Scientist: The target is a bacterial winged helix-turn-helix transcriptional regulator, or possibly one domain of it: MLDEQEINRLAETFKVLGDPTRIKILSALATEELCVCDLAAALELSVSAVSHQLRVLKGARLVKYRREGKNIFYSLDDEHVISLFRLALEHVRHN

The starting binder is an antibody Fv, numbered sequentially along each chain: VH: EVQLVQSGAEVKKPGSSVKVSCKASGGSSSLVTISWVRQAPGQGLEWMGGITLLLDKANYAQKFQGRVTITADESTSTAYMELSSLRSEDTAVYYCARLVFSIGDVVIWGQGTLVTVSS VL: NFMLTQPHSVSESPGKTVTISCTRSSGSISSGRIYWYQQRPGSAPTTVIYRGTNRPSGVPDRFSGSIDSSSNSASLTISGLKTEDEADYYCQSRDVRLGQDVFGGGTKLTVL

The predicted pose of the binder on its target:
Amino acid sequence: MLDEQEINRLAETFKVLGDPTRIKILSALATEELCVCDLAAALELSVSAVSHQLRVLKGARLVKYRREGKNIFYSLDDEHVISLFRLALEHVRHN
Amino acid sequence: EVQLVQSGAEVKKPGSSVKVSCKASGGSSSLVTISWVRQAPGQGLEWMGGITLLLDKANYAQKFQGRVTITADESTSTAYMELSSLRSEDTAVYYCARLVFSIGDVVIWGQGTLVTVSS
Amino acid sequence: NFMLTQPHSVSESPGKTVTISCTRSSGSISSGRIYWYQQRPGSAPTTVIYRGTNRPSGVPDRFSGSIDSSSNSASLTISGLKTEDEADYYCQSRDVRLGQDVFGGGTKLTVL
């Protein structure tokens, strides 16, 4: 049996993933690192809406960011997040 | 230290198909996004399409929609580009290139594959 | 889709400085999305600038990239020109919404 803290953390992670807008952001980041402006343009959302969603994703350790000059670029957090996304996508596509 | 190694030159007849491979070797980098770019003799670089491996989703330039199929095999770190209904104007060097995934990466180009279409 | 427009050719003497422009036709140019490639005759392209201003390891510091928002353009600048810099140069950017790469038409650099 998983301990109570592990159960709660795992449940929160899936709750954060259970949003179409956040899935769209993760899907865009599966291709390349993107700034908020590029994500907003690609998804046809406001910069403030995308920034809010990125903050939620960041808090759940699903995305990370790096500074490069005046720009902040977001990417998928690590290989575990990439693997989780891949397996979930494969499952949804399973016939 | 990652390299993209492409399959060898091919001579094809009009109306046939060609399938070019692009294998990532060296280092521990996986294929993330692979673009296919061609260059006819004396011409510039022309983007044909690309694939995002995580999504298993290909995107194509409008000019090639319906004639080009881009796939990948993650287990062998290999991407493929197949061009059908070949014409003499498809004679070109075909390049694969790995797109940047994260900060600090650079685009890495394969060595190119000459495809000659002649009767 | 947008287009990237480059001059067809530029030339300059050894030791001097040349600038190659890359103008985006529609939508704002993004500094994080511009790449520059060098291609010598008979060879595959190689990257000389990534994400607008960065040099890969092994590229001389006399190669630099910049963005000018007011003209909606990127520039590749090569100072201290050497005869080995004679090549074709391409700019490239990605249309994130459409998932498509866009290349400029290329610029032939001649070092006189």

Where does it sit?

Colleague: All structures and binding outcomes here are computer predictions, not measurements. VH covers a helical patch around target A30, T31, I82 and F85. VL meets the target's acidic E32, D38 and E68, along with nonpolar L34, A42 and F73.

Scientist: The starting design is our template until something beats it. How does a candidate fare with VH L to Y at position 54, D to G at 56 and F to I at 101?

Colleague: It is predicted to fare worse. In CDR-H2, L54 nestles against target A30, I82, F85 and R86, whereas tyrosine keeps only F85 and R86. VH positions 56 and 101 make little contact either way. Hydrogen bonds from VH T33 and T52 to target T31 also disappear. The bulky ring may displace its neighbours, though no mutation is isolated.

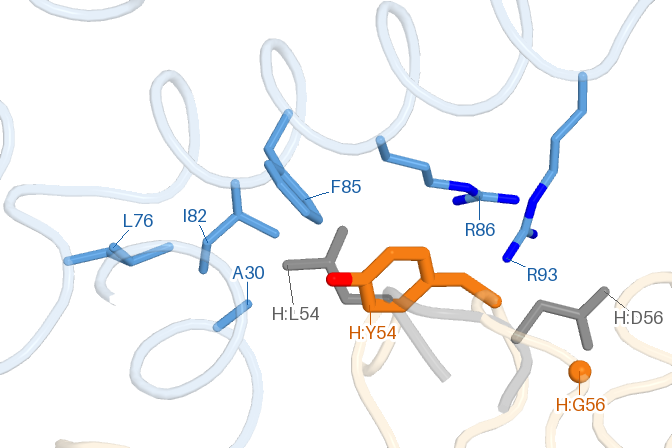
VH L to Y at 54 and D to G at 56, old side chains gray and new orange, with target A30, I82, F85 and R86 in blue. These views use one predicted model apiece and draw its polar contacts as dashes; the text follows the consensus of the predictions, so the two can differ.

Scientist: Are VH L to I at position 55 and VL N to Y at 54 likely to make the binder stickier?

Colleague: No, the prediction is less sticky. VH I55 trades target A30 for L89, retaining F85 and a backbone hydrogen bond to R93. VL Y54 rests against target E68 without asparagine's hydrogen bond. VL R51 also loses its salt bridge to E68, and VH T33 its bond to target T31. The new packing apparently cannot replace those polar links.

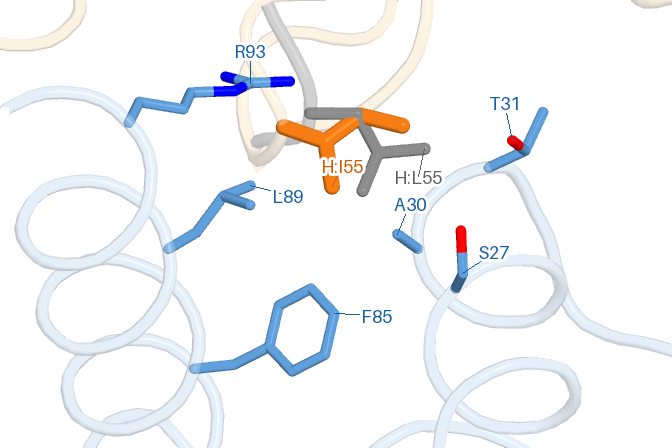
VH L to I at 55, with target A30, F85, L89 and R93.

Scientist: Does VH L to F at position 54, alone, bring stronger binding than the template's?

Colleague: No, predicted binding weakens. Phenylalanine keeps target A30, F85 and R86 but loses I82, while neighbouring VH L55 comes off F85. Both residues are hydrophobic, so the ring's shape is the likely problem.

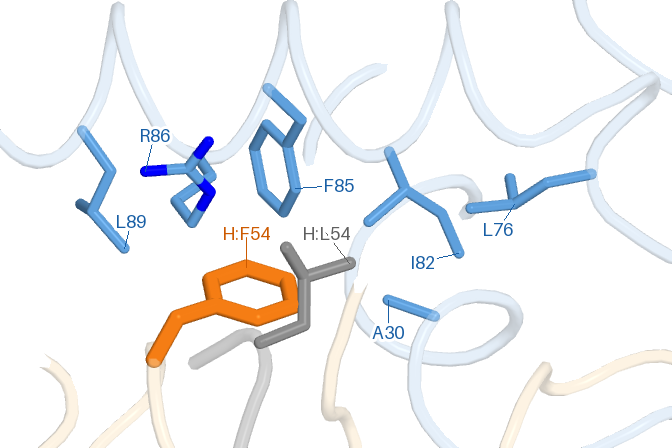
VH L to F at 54, with target A30, I82, F85 and R86.

Scientist: If the template acquires VH I to S at position 103, plus VL R to Y at 33 and V to Y at 96, which way does binding move?

Colleague: Downward, in the prediction. In CDR-H3, serine loses isoleucine's backbone hydrogen bond to target E33 and only grazes R66. In CDR-L1, Y33 gives up the salt bridge to target E32, keeping D38 and reaching F73. VL Y96 adds a hydrogen bond to E32, apparently too little compensation.

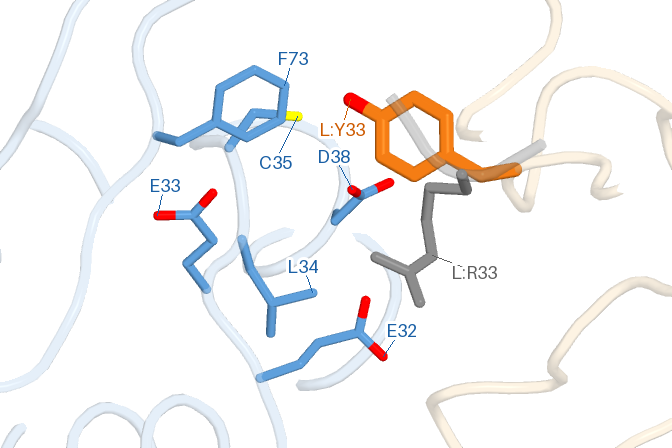
VL R to Y at 33, with target E32, D38 and F73.

Scientist: What is the expected effect of VH T to H at position 52 with VL R to W at 97?

Colleague: They are expected to diminish binding greatly. VH T52 sits against target T31 and hydrogen-bonds to it, while VL R97 only brushes target A42 and E44. The candidate cannot be placed reliably, so crowding by histidine is only a guess.

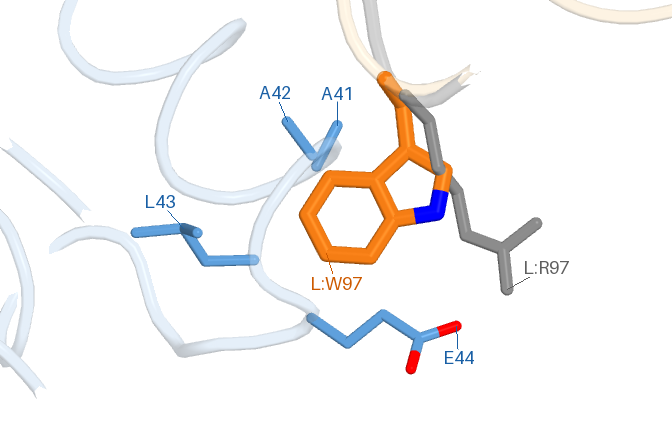
VL R to W at 97, laid onto the template's pose, with target A42 and E44.

Scientist: How does VH I to L at position 103 fare, together with VL R to T at 33 and R to S at 97?

Colleague: Far worse, as modelled. The mutations alter the VH residue touching target E33 and R66, and remove VL R33's salt bridge to target E32. Losing positive charge beside an acidic surface may hurt, but there is no dependable structure to explain the drop.

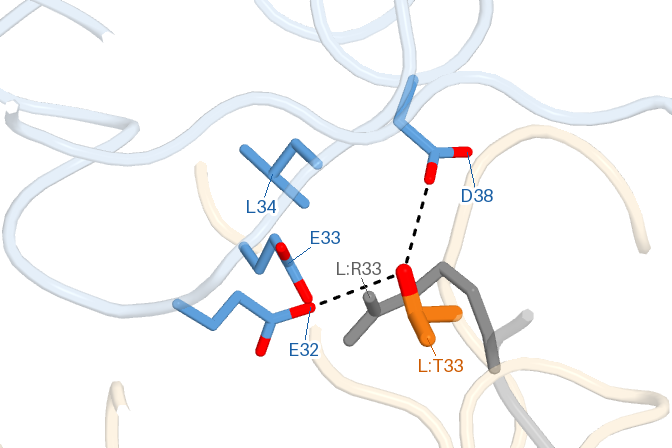
VL R to T at 33, with target E32 and D38.

Scientist: Is VH F to M at position 101 likely to make the binder stickier?

Colleague: Yes, it is predicted to be stickier, and it becomes the template. Phenylalanine hardly reaches target E33, whereas M101 forms a backbone-to-backbone hydrogen bond with it. Nearby, VH I103 shifts from target R66 to L76. A slimmer, flexible side chain may let CDR-H3 settle closer.

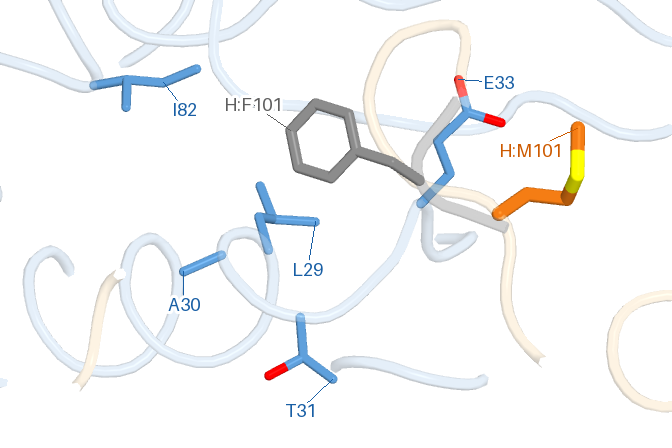
VH F to M at 101, with target A30, T31 and E33.

Scientist: Does VL R to L at position 33 strengthen binding over this new template?

Colleague: No, predicted binding roughly matches, so the template stays. Leucine still lies against target D38 but cannot form the salt bridge to E32. That bridge seems dispensable, perhaps because VL R94 also pairs with E32.

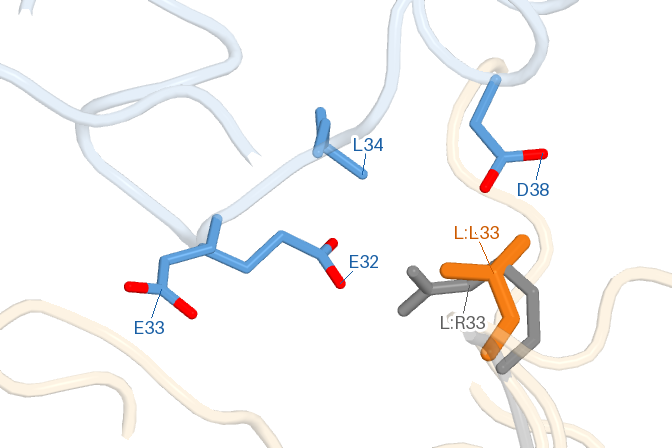
VL R to L at 33, with target E32 and D38.

Scientist: Suppose the template takes VH L to V at position 54. Where does binding go?

Colleague: Probably nowhere; the prediction stays flat, and leucine remains. Valine loses target F85 but holds A30, I82 and R86. Both aromatic replacements lose I82, suggesting that an aliphatic fit there matters more than reaching F85.

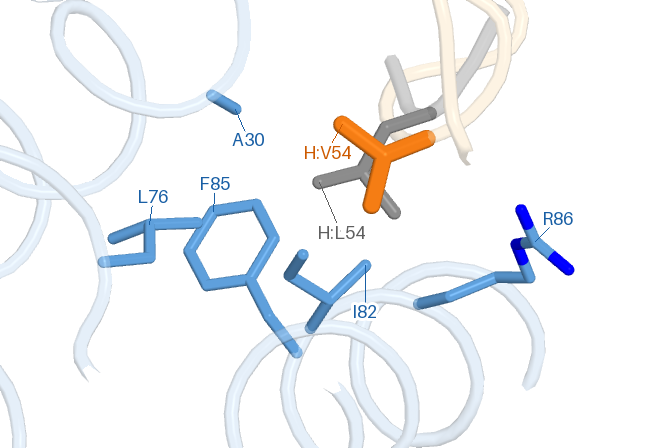
VH L to V at 54, with target A30, I82, F85 and R86.

Scientist: What should I expect from VH S to L at position 30 with VL R to L at 33?

Colleague: Essentially no effect on computed binding, so neither is adopted. In CDR-H1, S30 hydrogen-bonds to target E79, while leucine finds no lasting partner. VL L33 again keeps target D38 and drops E32. The serine's bond looks expendable too.

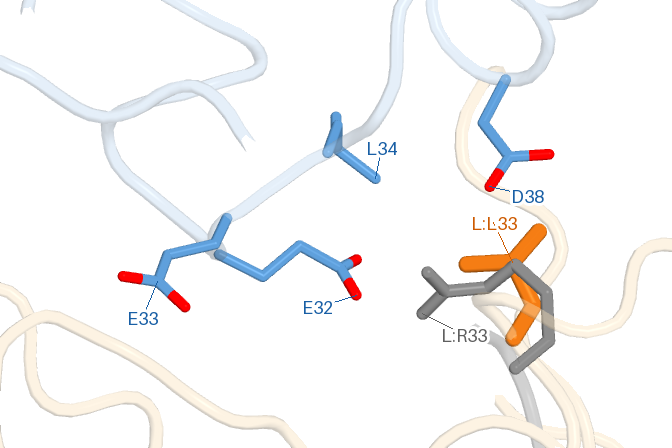
VL R to L at 33, with target E32, L34 and D38.

Scientist: How does a candidate fare with VH S to E at position 30, VH V to N at 100 and VL N to H at 54?

Colleague: It fares worse in the prediction. VH E30 exchanges the bond to target E79 for a salt bridge with R86, but VH N100 loses valine's contact with target E32. VL H54 preserves the hydrogen bond to target E68, yet VL R51's salt bridge there breaks. Those losses may outweigh the gain.

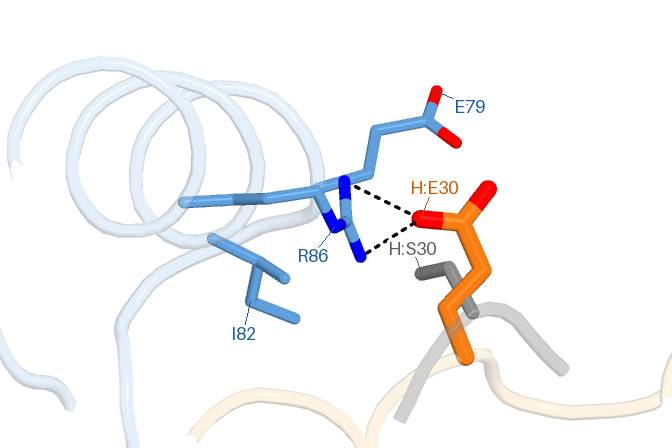
VH S to E at 30, with target E79, I82 and R86.

Scientist: Would VH T to Q at position 52 and VL R to H at 33 make the binder stickier?

Colleague: No, it is predicted to be far less sticky, with no trustworthy placement. The original residues bond to target T31 and E32, respectively. Since VL position 33 tolerates leucine, suspicion falls on enlarging VH T52, although histidine could contribute.

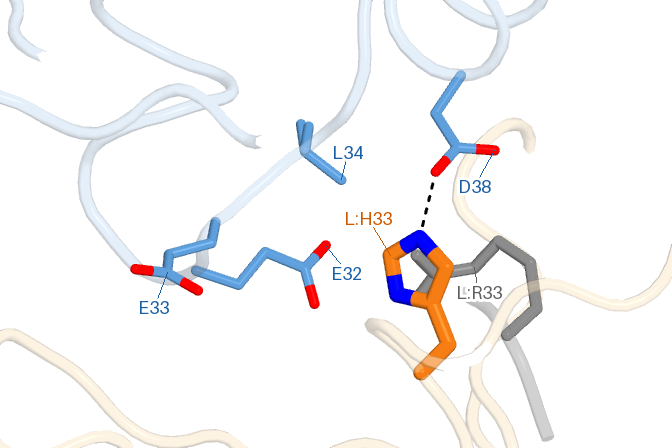
VL R to H at 33, with target E32 and D38.

Scientist: Does stronger binding result from VH S to L at position 30, VH D to N at 105 and VL R to L at 33?

Colleague: Yes, modelled binding strengthens, and all three enter the template. VH D105 has no stable contact, but asparagine lies against target E32 and E33 and hydrogen-bonds to E33's backbone. VH L30 swaps target E79 for I82 and R86, and VL L33 keeps only D38. VH T52 and M101 lose their hydrogen bonds but gain contact with target A30. The two leucines are neutral without N105, so it appears to tip the balance, plausibly by removing a negative charge beside the target's glutamates.

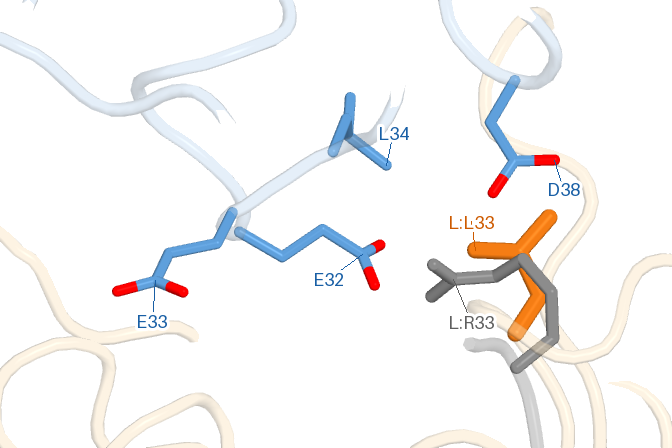
VL R to L at 33, with target E32, E33 and D38.

Scientist: If we add VH M to Q at position 101 and VL L to Q at 33, which way does binding move?

Colleague: Upward, by prediction, and both are carried forward. VH M101 simply rests against target A30, T31 and E32; glutamine keeps E32 and hydrogen-bonds to the backbone of L29 and A30. VL Q33 retains leucine's contact with target D38 and adds hydrogen bonds to E32 and D38. Neutral amides seem well suited to donating bonds to these oxygens, though neither mutation can be credited alone.

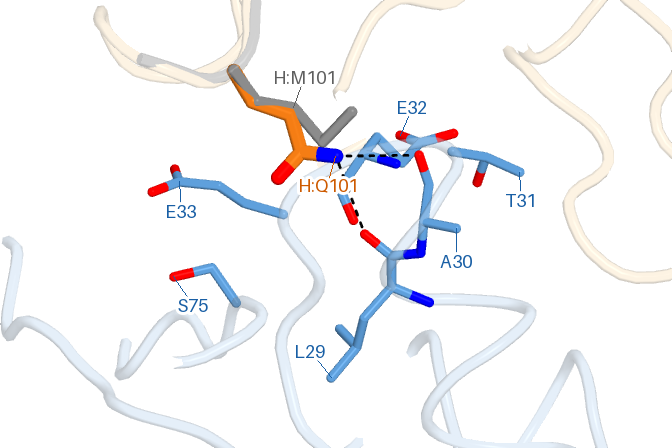
VH M to Q at 101, with target L29, A30 and E32.

Scientist: What is the expected effect of VL R to T at position 94 and R to Y at 97?

Colleague: Binding is expected to fall sharply. In CDR-L3, R94 forms a salt bridge with target E32, which threonine scarcely reaches. VL R97 now lies against target A42 and E44, while tyrosine keeps only A42. VL Q33 also loses its bond to target D38. This acidic stretch probably favors positive charge in that loop.

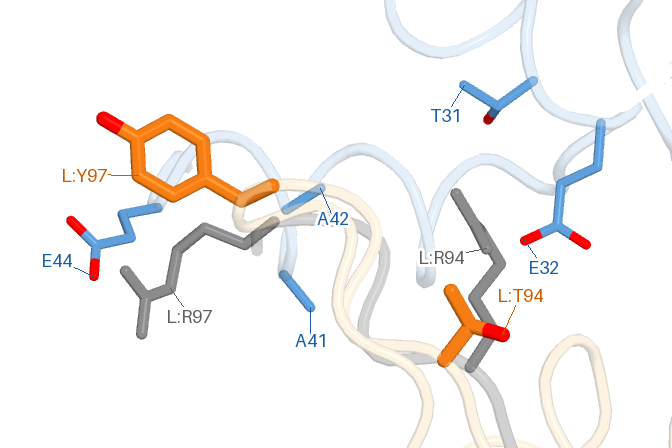
VL R to Y at 97 and R to T at 94, with target E32, A42 and E44.

Scientist: How does the template fare with VH L to R at position 55, VH G to P at 104 and VL N to D at 54?

Colleague: It is predicted to fare far worse. With no reliable arrangement, I can only infer why. Arginine puts charge where VH L55 meets nonpolar target A30 and F85. Proline restricts CDR-H3 where glycine skims target E33 and R66, and aspartate could repel target E68, the asparagine's partner.

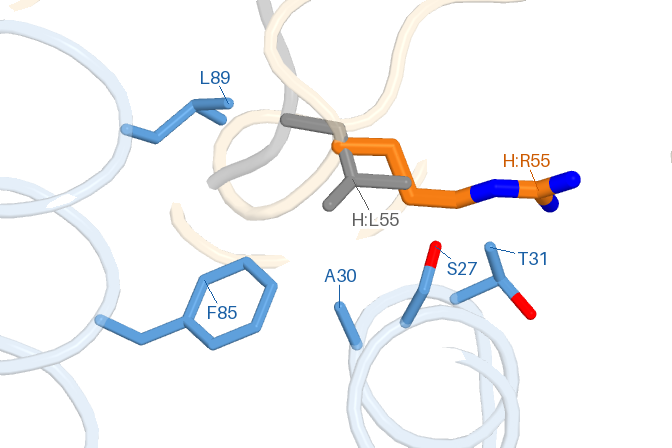
VH L to R at 55, laid onto the template's pose, with target A30 and F85.

Scientist: Which design is best overall?

Colleague: The one carrying VH L30, Q101 and N105 with VL Q33. It has a confidently modelled interface and is predicted to bind far better than the start: VH: EVQLVQSGAEVKKPGSSVKVSCKASGGSSLLVTISWVRQAPGQGLEWMGGITLLLDKANYAQKFQGRVTITADESTSTAYMELSSLRSEDTAVYYCARLVQSIGNVVIWGQGTLVTVSS VL: NFMLTQPHSVSESPGKTVTISCTRSSGSISSGQIYWYQQRPGSAPTTVIYRGTNRPSGVPDRFSGSIDSSSNSASLTISGLKTEDEADYYCQSRDVRLGQDVFGGGTKLTVL

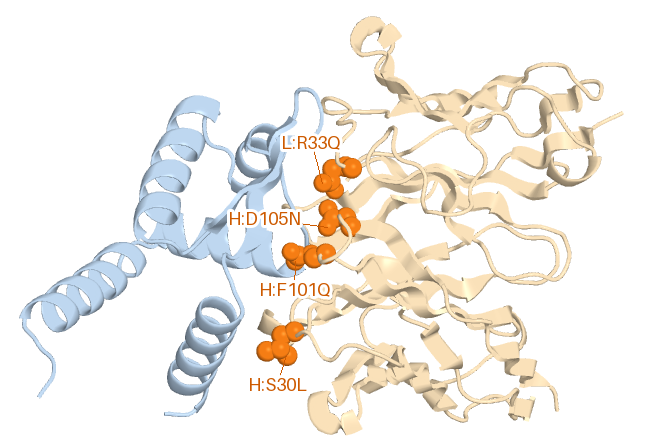
The whole final complex, target pale blue and binder pale orange, with side chains that differ from the start as orange spheres.

Scientist: So what does this target want from a binder?

Colleague: On the helical patch around target A30, I82 and F85, the predictions favor aliphatic side chains: leucine or valine at VH 54, accompanied by leucines at VH 30 and 55. Along target L29 to E33, and at D38, they favor neutral hydrogen-bonding amides at VH 101, VH 105 and VL 33. They also favor keeping small VH T52 beside target T31, VL R94 and R97 near target E32 and E44, and VL R51 and N54 on target E68.

They argue against aromatic rings at VH 54 and an acid at VH 105. Enlarging VH 52 or removing both CDR-L3 arginines also looks risky, though that evidence comes only from combined mutations.